Biochemist: The target is an Smr domain-containing protein from Gammaproteobacteria: MPLLNEDGPTRYARDDVSTYEVKRLRRGVYVPDVFLDMHGMTQQEAKRELGAMIAYCIKNEISCACVQHGIGKHILKQKAPLWLAQHPDVMAFHQAPLEFGGDGALLVLLSIPEK

The starting binder is a nanobody: QVQLVESGGGLVQAGGSLRLSCAVSGRTFSRINIGWFRQAPGKEREFVAGIAAINDAIYVADSAKGRFTISRDNAKNSVYLQMDSLKPEDTALYYCAADVGHPQIFSRGPGSYDYWGQGTQVTVSS

Co-folded model of the target and the binder:
Amino acid sequence: MPLLNEDGPTRYARDDVSTYEVKRLRRGVYVPDVFLDMHGMTQQEAKRELGAMIAYCIKNEISCACVQHGIGKHILKQKAPLWLAQHPDVMAFHQAPLEFGGDGALLVLLSIPEK
Amino acid sequence: QVQLVESGGGLVQAGGSLRLSCAVSGRTFSRINIGWFRQAPGKEREFVAGIAAINDAIYVADSAKGRFTISRDNAKNSVYLQMDSLKPEDTALYYCAADVGHPQIFSRGPGSYDYWGQGTQVTVSS
């Protein structure tokens, strides 16, 4: 289960993924090549665009994306982690490093299927 | 149908400045993600800087941070790349490119861009 509204940053690892990958996301080892900006979206739009972003990344063999959801008690900050944790291709995510939006964003690690 | 025309390239001494322009015609300019890419001989095309359709969010490659500035002028349907403190390693053919498929998703990868200009040469001498 993702850690939401906790004393620490939002974070998640799929059951088969080492929590070490979450530490690598936190430390900036993974640099995102795709950015989704959800500011101003409805929940329905944001859920759809998260799915589109993941599909886009997998098609283009991109394993790290950045999702910008907003800060504070923004509803998308609360919902996006839940939607991401339900997607089978999401391996892990963590609150983004400051350079990629910090508390207003997530870095998301995606599994790229073998061909 | 999107067409992109770059201009502003040329020969400049190290430490100098150039301003590249990308004139965009065709579909609605304000819903298009624009990226600047460059390719030096023998190297792969690399992302330099881009500006998103949504909120004009700006993305700059580490190699260009602090030196290059990108801006958008919707009235002129143009994107500008101001290049300051130029170095010989900035020598390359510079392209602007447009991604029209998903304005909400900005990509630094060249494979995401459907439309490309012909490029403008930037040469920085020692």

How does it sit on the target?

Structural biologist: The structures and binding outcomes I describe are all computed predictions, not measurements. Numbering runs sequentially along each chain, without an antibody scheme. In the binder's CDR3 loop, Phe106 and Arg108 form backbone hydrogen bonds with target Phe35 and Asp33, while Gln104, Ile105, Ser107 and Ser112 meet a target helix bearing Glu49, Met53 and Tyr56. From CDR2, Asn55 and Tyr59 reach Asp37 and Phe35 on a target strand.

Biochemist: Binder Phe106 also rests against target Phe35. What is the expected outcome of F106N?

Structural biologist: Probably greatly diminished binding. No reliable pose emerges. A small polar amide presumably cannot supply the ring's hydrophobic packing.

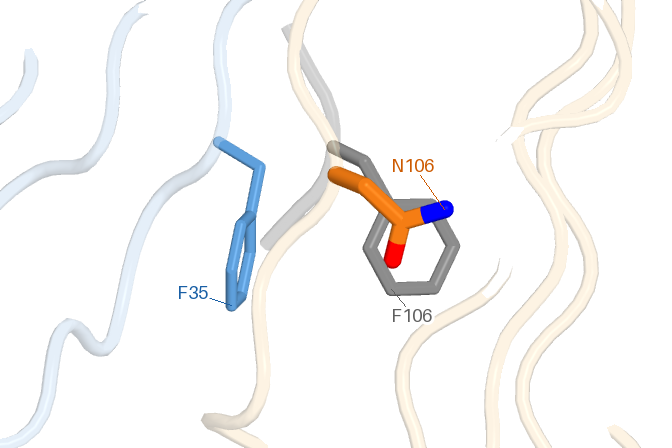
F106N beside target Phe35, with the old side chain gray, the new one orange and target residues blue. These views use one predicted model apiece and draw its polar contacts as dashes; the text goes by what most predictions agree on, which may be fewer bonds.

Biochemist: F106L with R108K replaces both residues paired with the target backbone at Phe35 and Asp33. Which binds more tightly, this mutant or the parent sequence, our best so far?

Structural biologist: The parent sequence, by a wide predicted margin. The mutant cannot be placed confidently. Hydrophobicity and charge are preserved, so shape may matter, though neither replacement can be blamed alone.

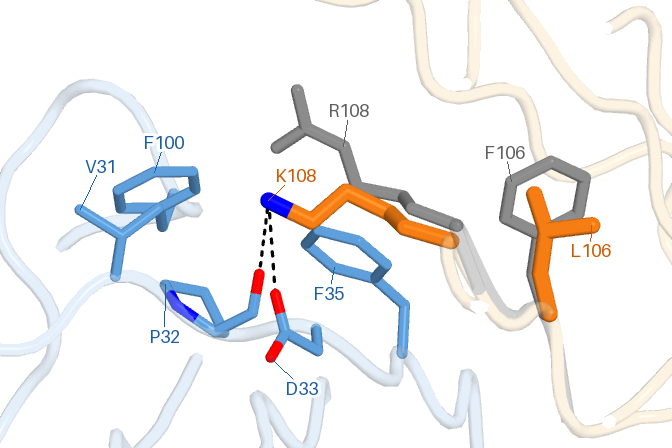
F106L and R108K near target Asp33 and Phe35.

Biochemist: Binder Gln104 touches target Met41 and Glu49, and Ser112 hydrogen-bonds to target Tyr56. True or false: Q104N with S112T weakens binding.

Structural biologist: False, predicted binding strengthens, and this becomes the parent sequence. Asn104 adds a hydrogen bond to Glu49, while Thr112 keeps its bond and also reaches target Asn60. The shorter amide or the extra methyl could be responsible.

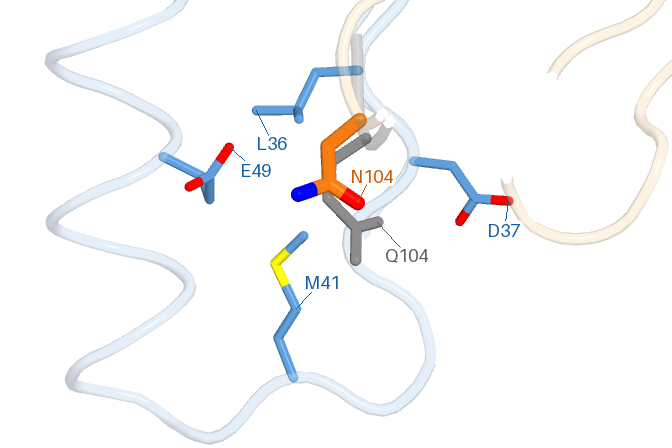
Q104N near target Met41 and Glu49.

Biochemist: Binder Tyr59 lies against target Phe35. Weaker or stronger with Y59S?

Structural biologist: Much weaker, in the prediction. Serine makes no lasting contact, and CDR3 loses some packing against target Glu49 and Ala52. The tyrosine may help steady the whole binder.

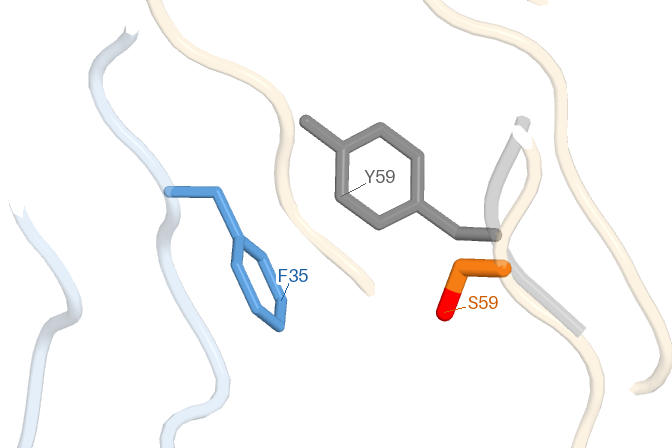
Y59S beside target Phe35.

Biochemist: Binder His102 touches Ala52 on the target helix. Would H102L hurt the grip?

Structural biologist: No, predicted binding holds steady, so the parent sequence stays. Leucine touches both Ala52 and target Tyr56, but binder Asn55 loses its hydrogen bond and Ile105 its Ala52 contact, perhaps cancelling the gain.

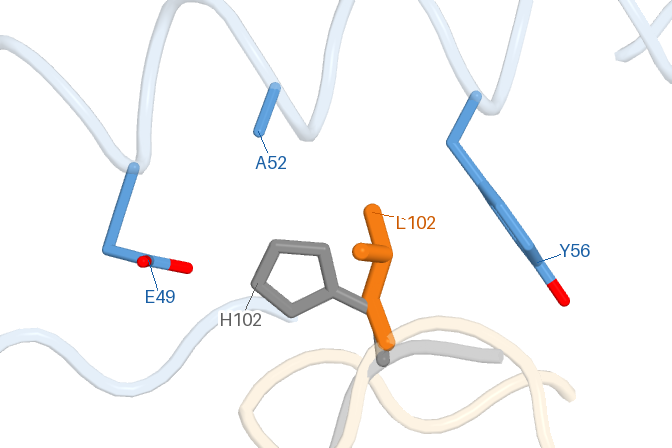
H102L near target Ala52 and Tyr56.

Biochemist: Binder Ile105 nestles against target Met53, Tyr56 and, like His102, Ala52. What do you expect from H102Y with I105D?

Structural biologist: Sharply diminished binding is predicted, with no dependable pose. Burying aspartate's charge in a hydrophobic patch is a plausible cause, but the tyrosine may contribute.

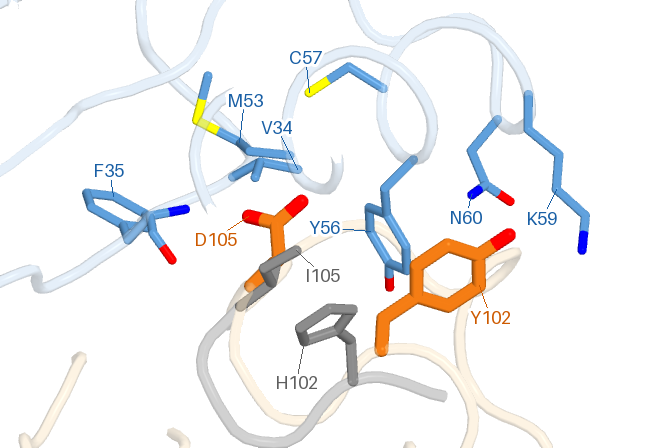
H102Y and I105D laid onto the earlier design's pose, near target Met53 and Tyr56.

Biochemist: H102G with S107I changes binder residues touching target Ala52 and Tyr56, respectively. Does the mutant or the parent sequence bind more tightly?

Structural biologist: The prediction strongly favors the parent sequence. The mutant finds no convincing pose. Glycine might loosen the loop, or isoleucine might crowd the interface.

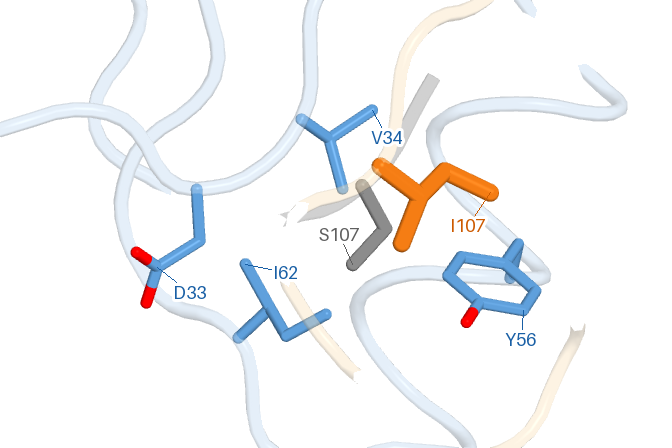
S107I near target Val34 and Tyr56.

Biochemist: Binder Asn55 hydrogen-bonds to target Asp37, and Arg108 meets target Asp33 and Phe35. True or false: N55H with R108Y weakens binding.

Structural biologist: True, as modelled. Tyr108 keeps the backbone bond and packs against both residues, but His55 only grazes target Asp37 and His39. Losing either Asn55's bond or arginine's charge could explain it.

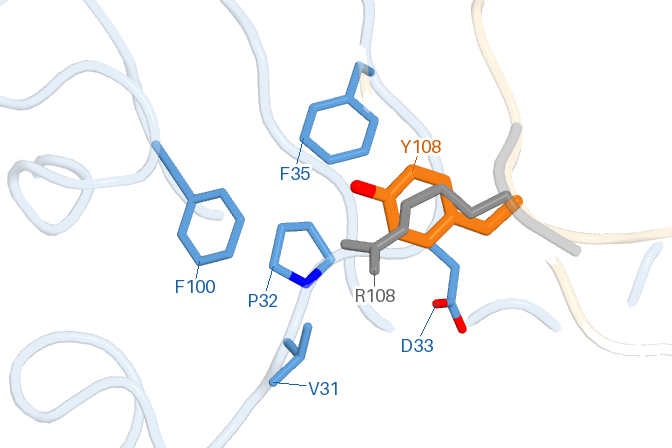
R108Y near target Asp33 and Phe35.

Biochemist: Binder Thr112 hydrogen-bonds to target Tyr56 and touches Asn60 on the same helix. Weaker or stronger with T112A?

Structural biologist: Neither, by prediction, so threonine stays. Alanine still touches Tyr56 but gives up the bond and the Asn60 contact. The hydroxyl seems dispensable, although a new backbone bond from binder Asn104 to target Asp37 may compensate.

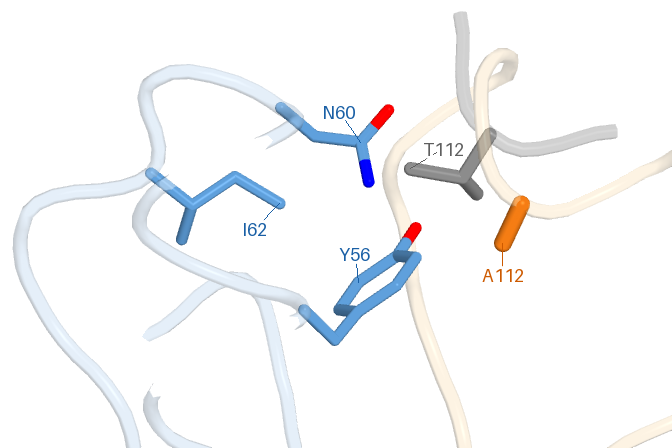
T112A near target Tyr56 and Asn60.

Biochemist: Binder Asn33, in CDR1, has no stable contact with the target. Would N33S hurt?

Structural biologist: No, binding is expected to hold steady, and the replacement is not kept. Serine makes no stable contact either, which probably explains the indifference.

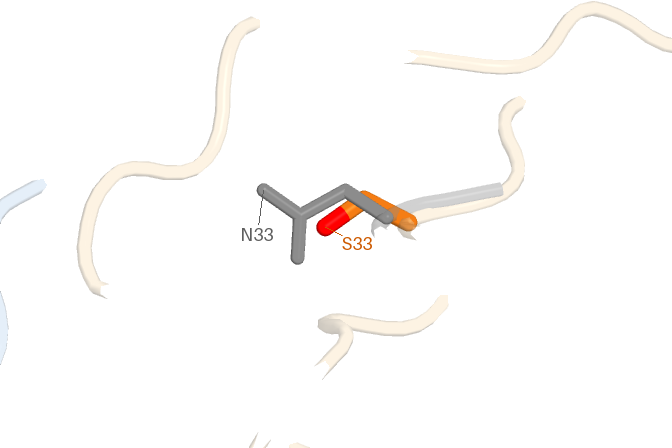
N33S, with no target residue close enough to draw.

Biochemist: Back to binder Ile105, against target Ala52, Met53 and Tyr56. What is the expected outcome of I105V?

Structural biologist: Probably improved binding, and valine joins the parent sequence. It keeps Met53 and Tyr56 but leaves Ala52, and binder Asn55 loses its bond to target Asp37. The contacts don't explain the gain; a smaller hydrophobic group may simply fit more easily.

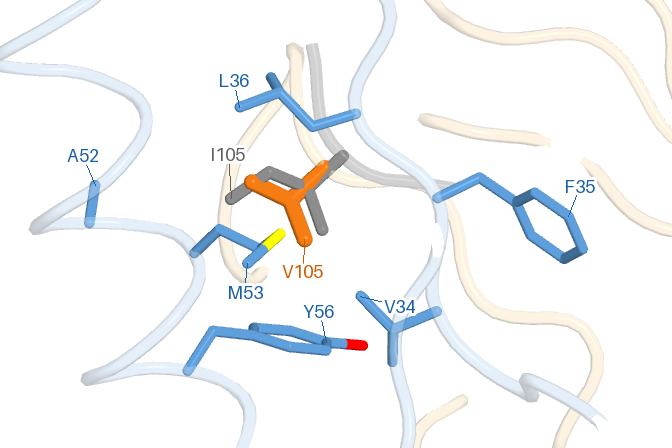
I105V near target Ala52, Met53 and Tyr56.

Biochemist: Binder Arg108 pairs with the backbone of target Asp33 and leans on neighboring Phe35. Which binds more tightly, R108L or the parent sequence?

Structural biologist: The parent sequence is predicted to. Leucine retains the backbone bond and touches both residues, so the missing ingredient may be positive charge near acidic Asp33.

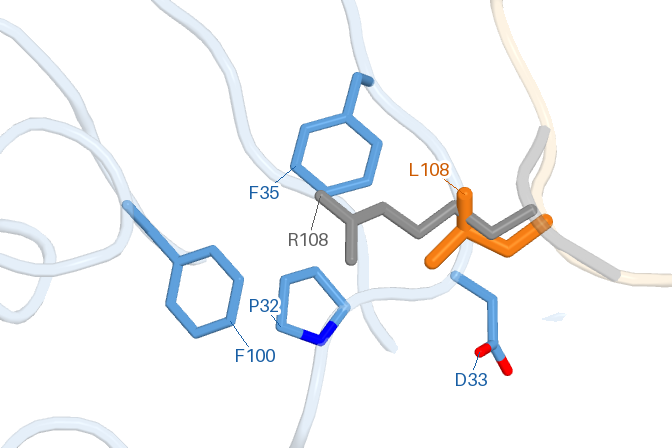
R108L near target Asp33 and Phe35.

Biochemist: Binder Gly109 only brushes target Asp33. True or false: G109A makes a weaker binder.

Structural biologist: False, it is predicted to bind more strongly and is carried forward. Alanine sits against Asp33, and replacing flexible glycine may also stiffen the loop.

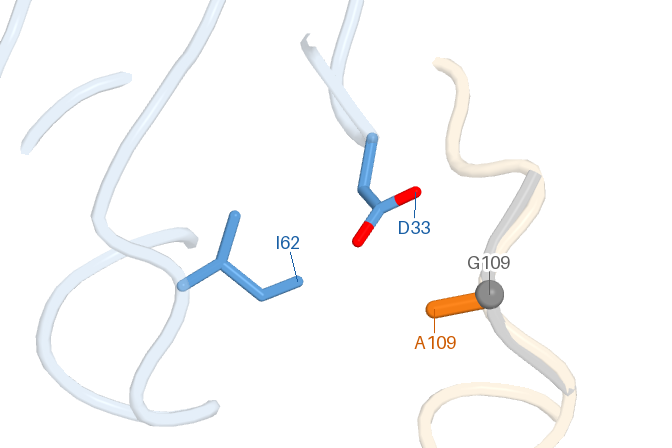
G109A near target Asp33 and Ile62.

Biochemist: Y59F removes the hydroxyl from the binder ring lying on target Phe35. Weaker or stronger?

Structural biologist: Weaker, as computed. The ring still meets Phe35, and binder Asn55 even regains its bond to target Asp37. The hydroxyl appears to matter, though the contacts don't show why.

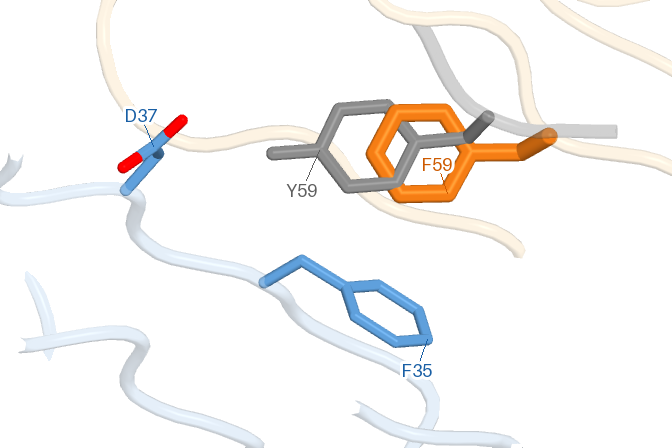
Y59F near target Phe35 and Asp37.

Biochemist: Binder Tyr59 and Arg108 both touch target Phe35, and the arginine now bonds to the target backbone at Pro32 as well as Asp33. Would Y59Q with R108S hurt?

Structural biologist: Yes, predicted binding falls steeply. Gln59 still reaches Phe35, while Ser108 gains a bond to Asp33 but loses Pro32 and Phe35. Both replacements may cost something, given the earlier single mutants at these positions.

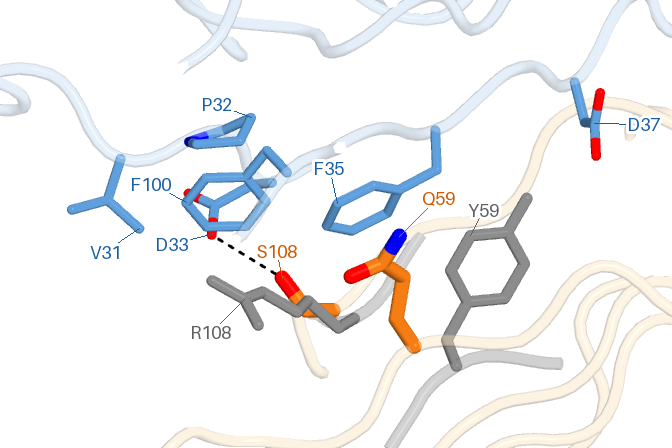
Y59Q and R108S near target Pro32, Asp33 and Phe35.

Biochemist: Binder Ser107 sits against target Tyr56. What should we expect from S107K?

Structural biologist: Greatly diminished binding is predicted. Lysine still touches Tyr56, but binder Asp99 loses its hold on that ring and His102 leaves target Ala52, despite added contacts along the strand. A long side chain probably pushes the loop off the helix.

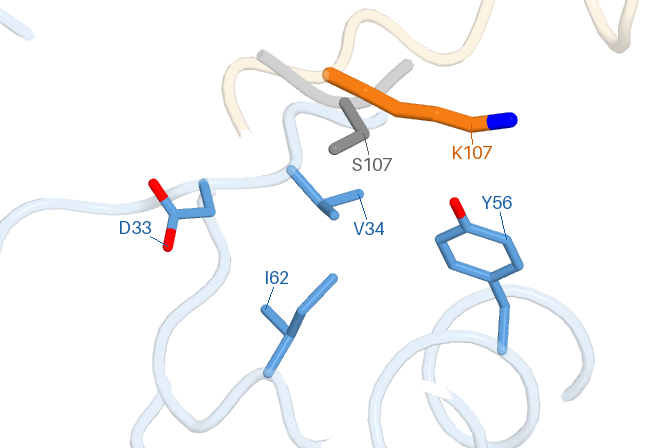
S107K near target Val34 and Tyr56.

Biochemist: Binder Asp99 and Asn104 hydrogen-bond to target Tyr56 and Glu49, respectively. Which binds more tightly, D99N with N104F or the parent sequence?

Structural biologist: The parent sequence, in the prediction. Asn99 keeps its bond, but Phe104 lies against target Met41 and Glu49 without one, and binder Thr112 loses its bond to Tyr56. Those polar losses may matter, though the replacements' effects cannot be separated.

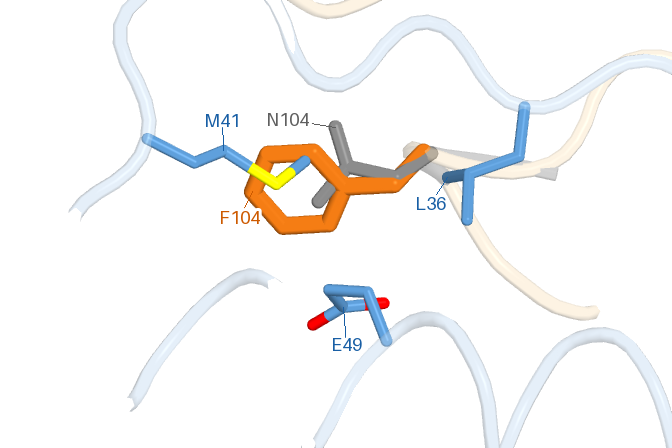
N104F near target Met41 and Glu49.

Biochemist: Binder Ala109 rests on target Asp33. True or false: A109S weakens binding.

Structural biologist: False; predicted binding barely shifts, and alanine stays. Serine only skims target Asp33 and Ile62, suggesting that alanine's advantage over glycine owes more to loop stiffness than to packing.

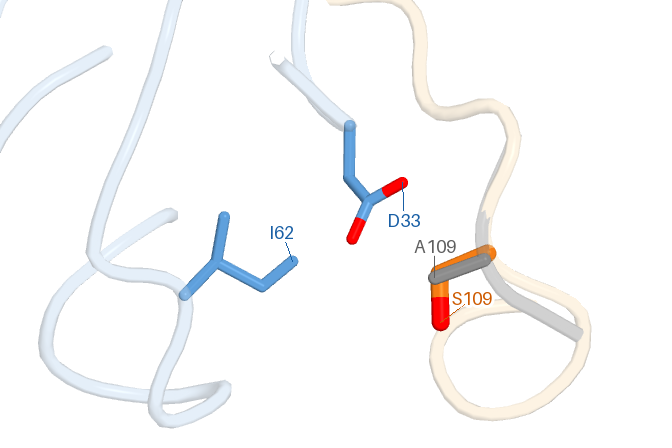
A109S near target Asp33 and Ile62.

Biochemist: Which design comes out best overall?

Structural biologist: The one carrying Q104N, I105V, G109A and S112T, which has a confidently modelled interface and is predicted to bind far better than the start: QVQLVESGGGLVQAGGSLRLSCAVSGRTFSRINIGWFRQAPGKEREFVAGIAAINDAIYVADSAKGRFTISRDNAKNSVYLQMDSLKPEDTALYYCAADVGHPNVFSRAPGTYDYWGQGTQVTVSS

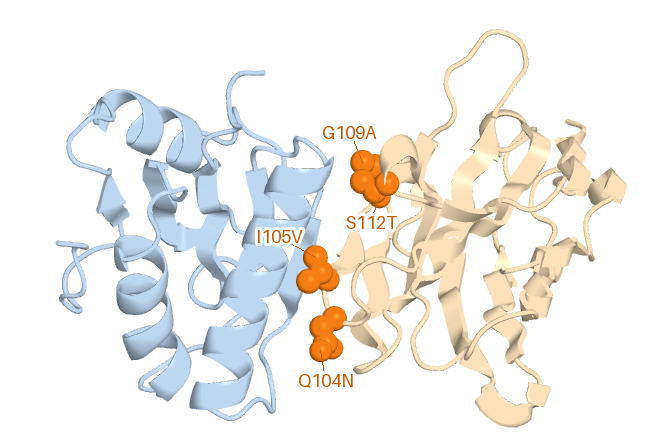
The final complex, with the target pale blue, the binder pale orange and side chains that differ from the start as orange spheres.

Biochemist: So what does this target want from a binder?

Structural biologist: The predictions favor a CDR3 that pairs with the target backbone at Asp33 and Phe35, with binder Phe106, Arg108 and Tyr59 around that stretch. Keep the aromatic ring at 106, arginine at 108 and tyrosine, hydroxyl included, at 59.

Facing the target helix, they favor compact binder side chains: hydrophobic valine at 105, little serine at 107, and probably asparagine at 104 to bond with target Glu49. At binder position 109, alanine or serine is preferred to glycine, while 33, 102 and 112 tolerate some change. Avoid bulk at 107 and, on the less certain evidence of paired replacements, charge at 105 or a large ring at 104.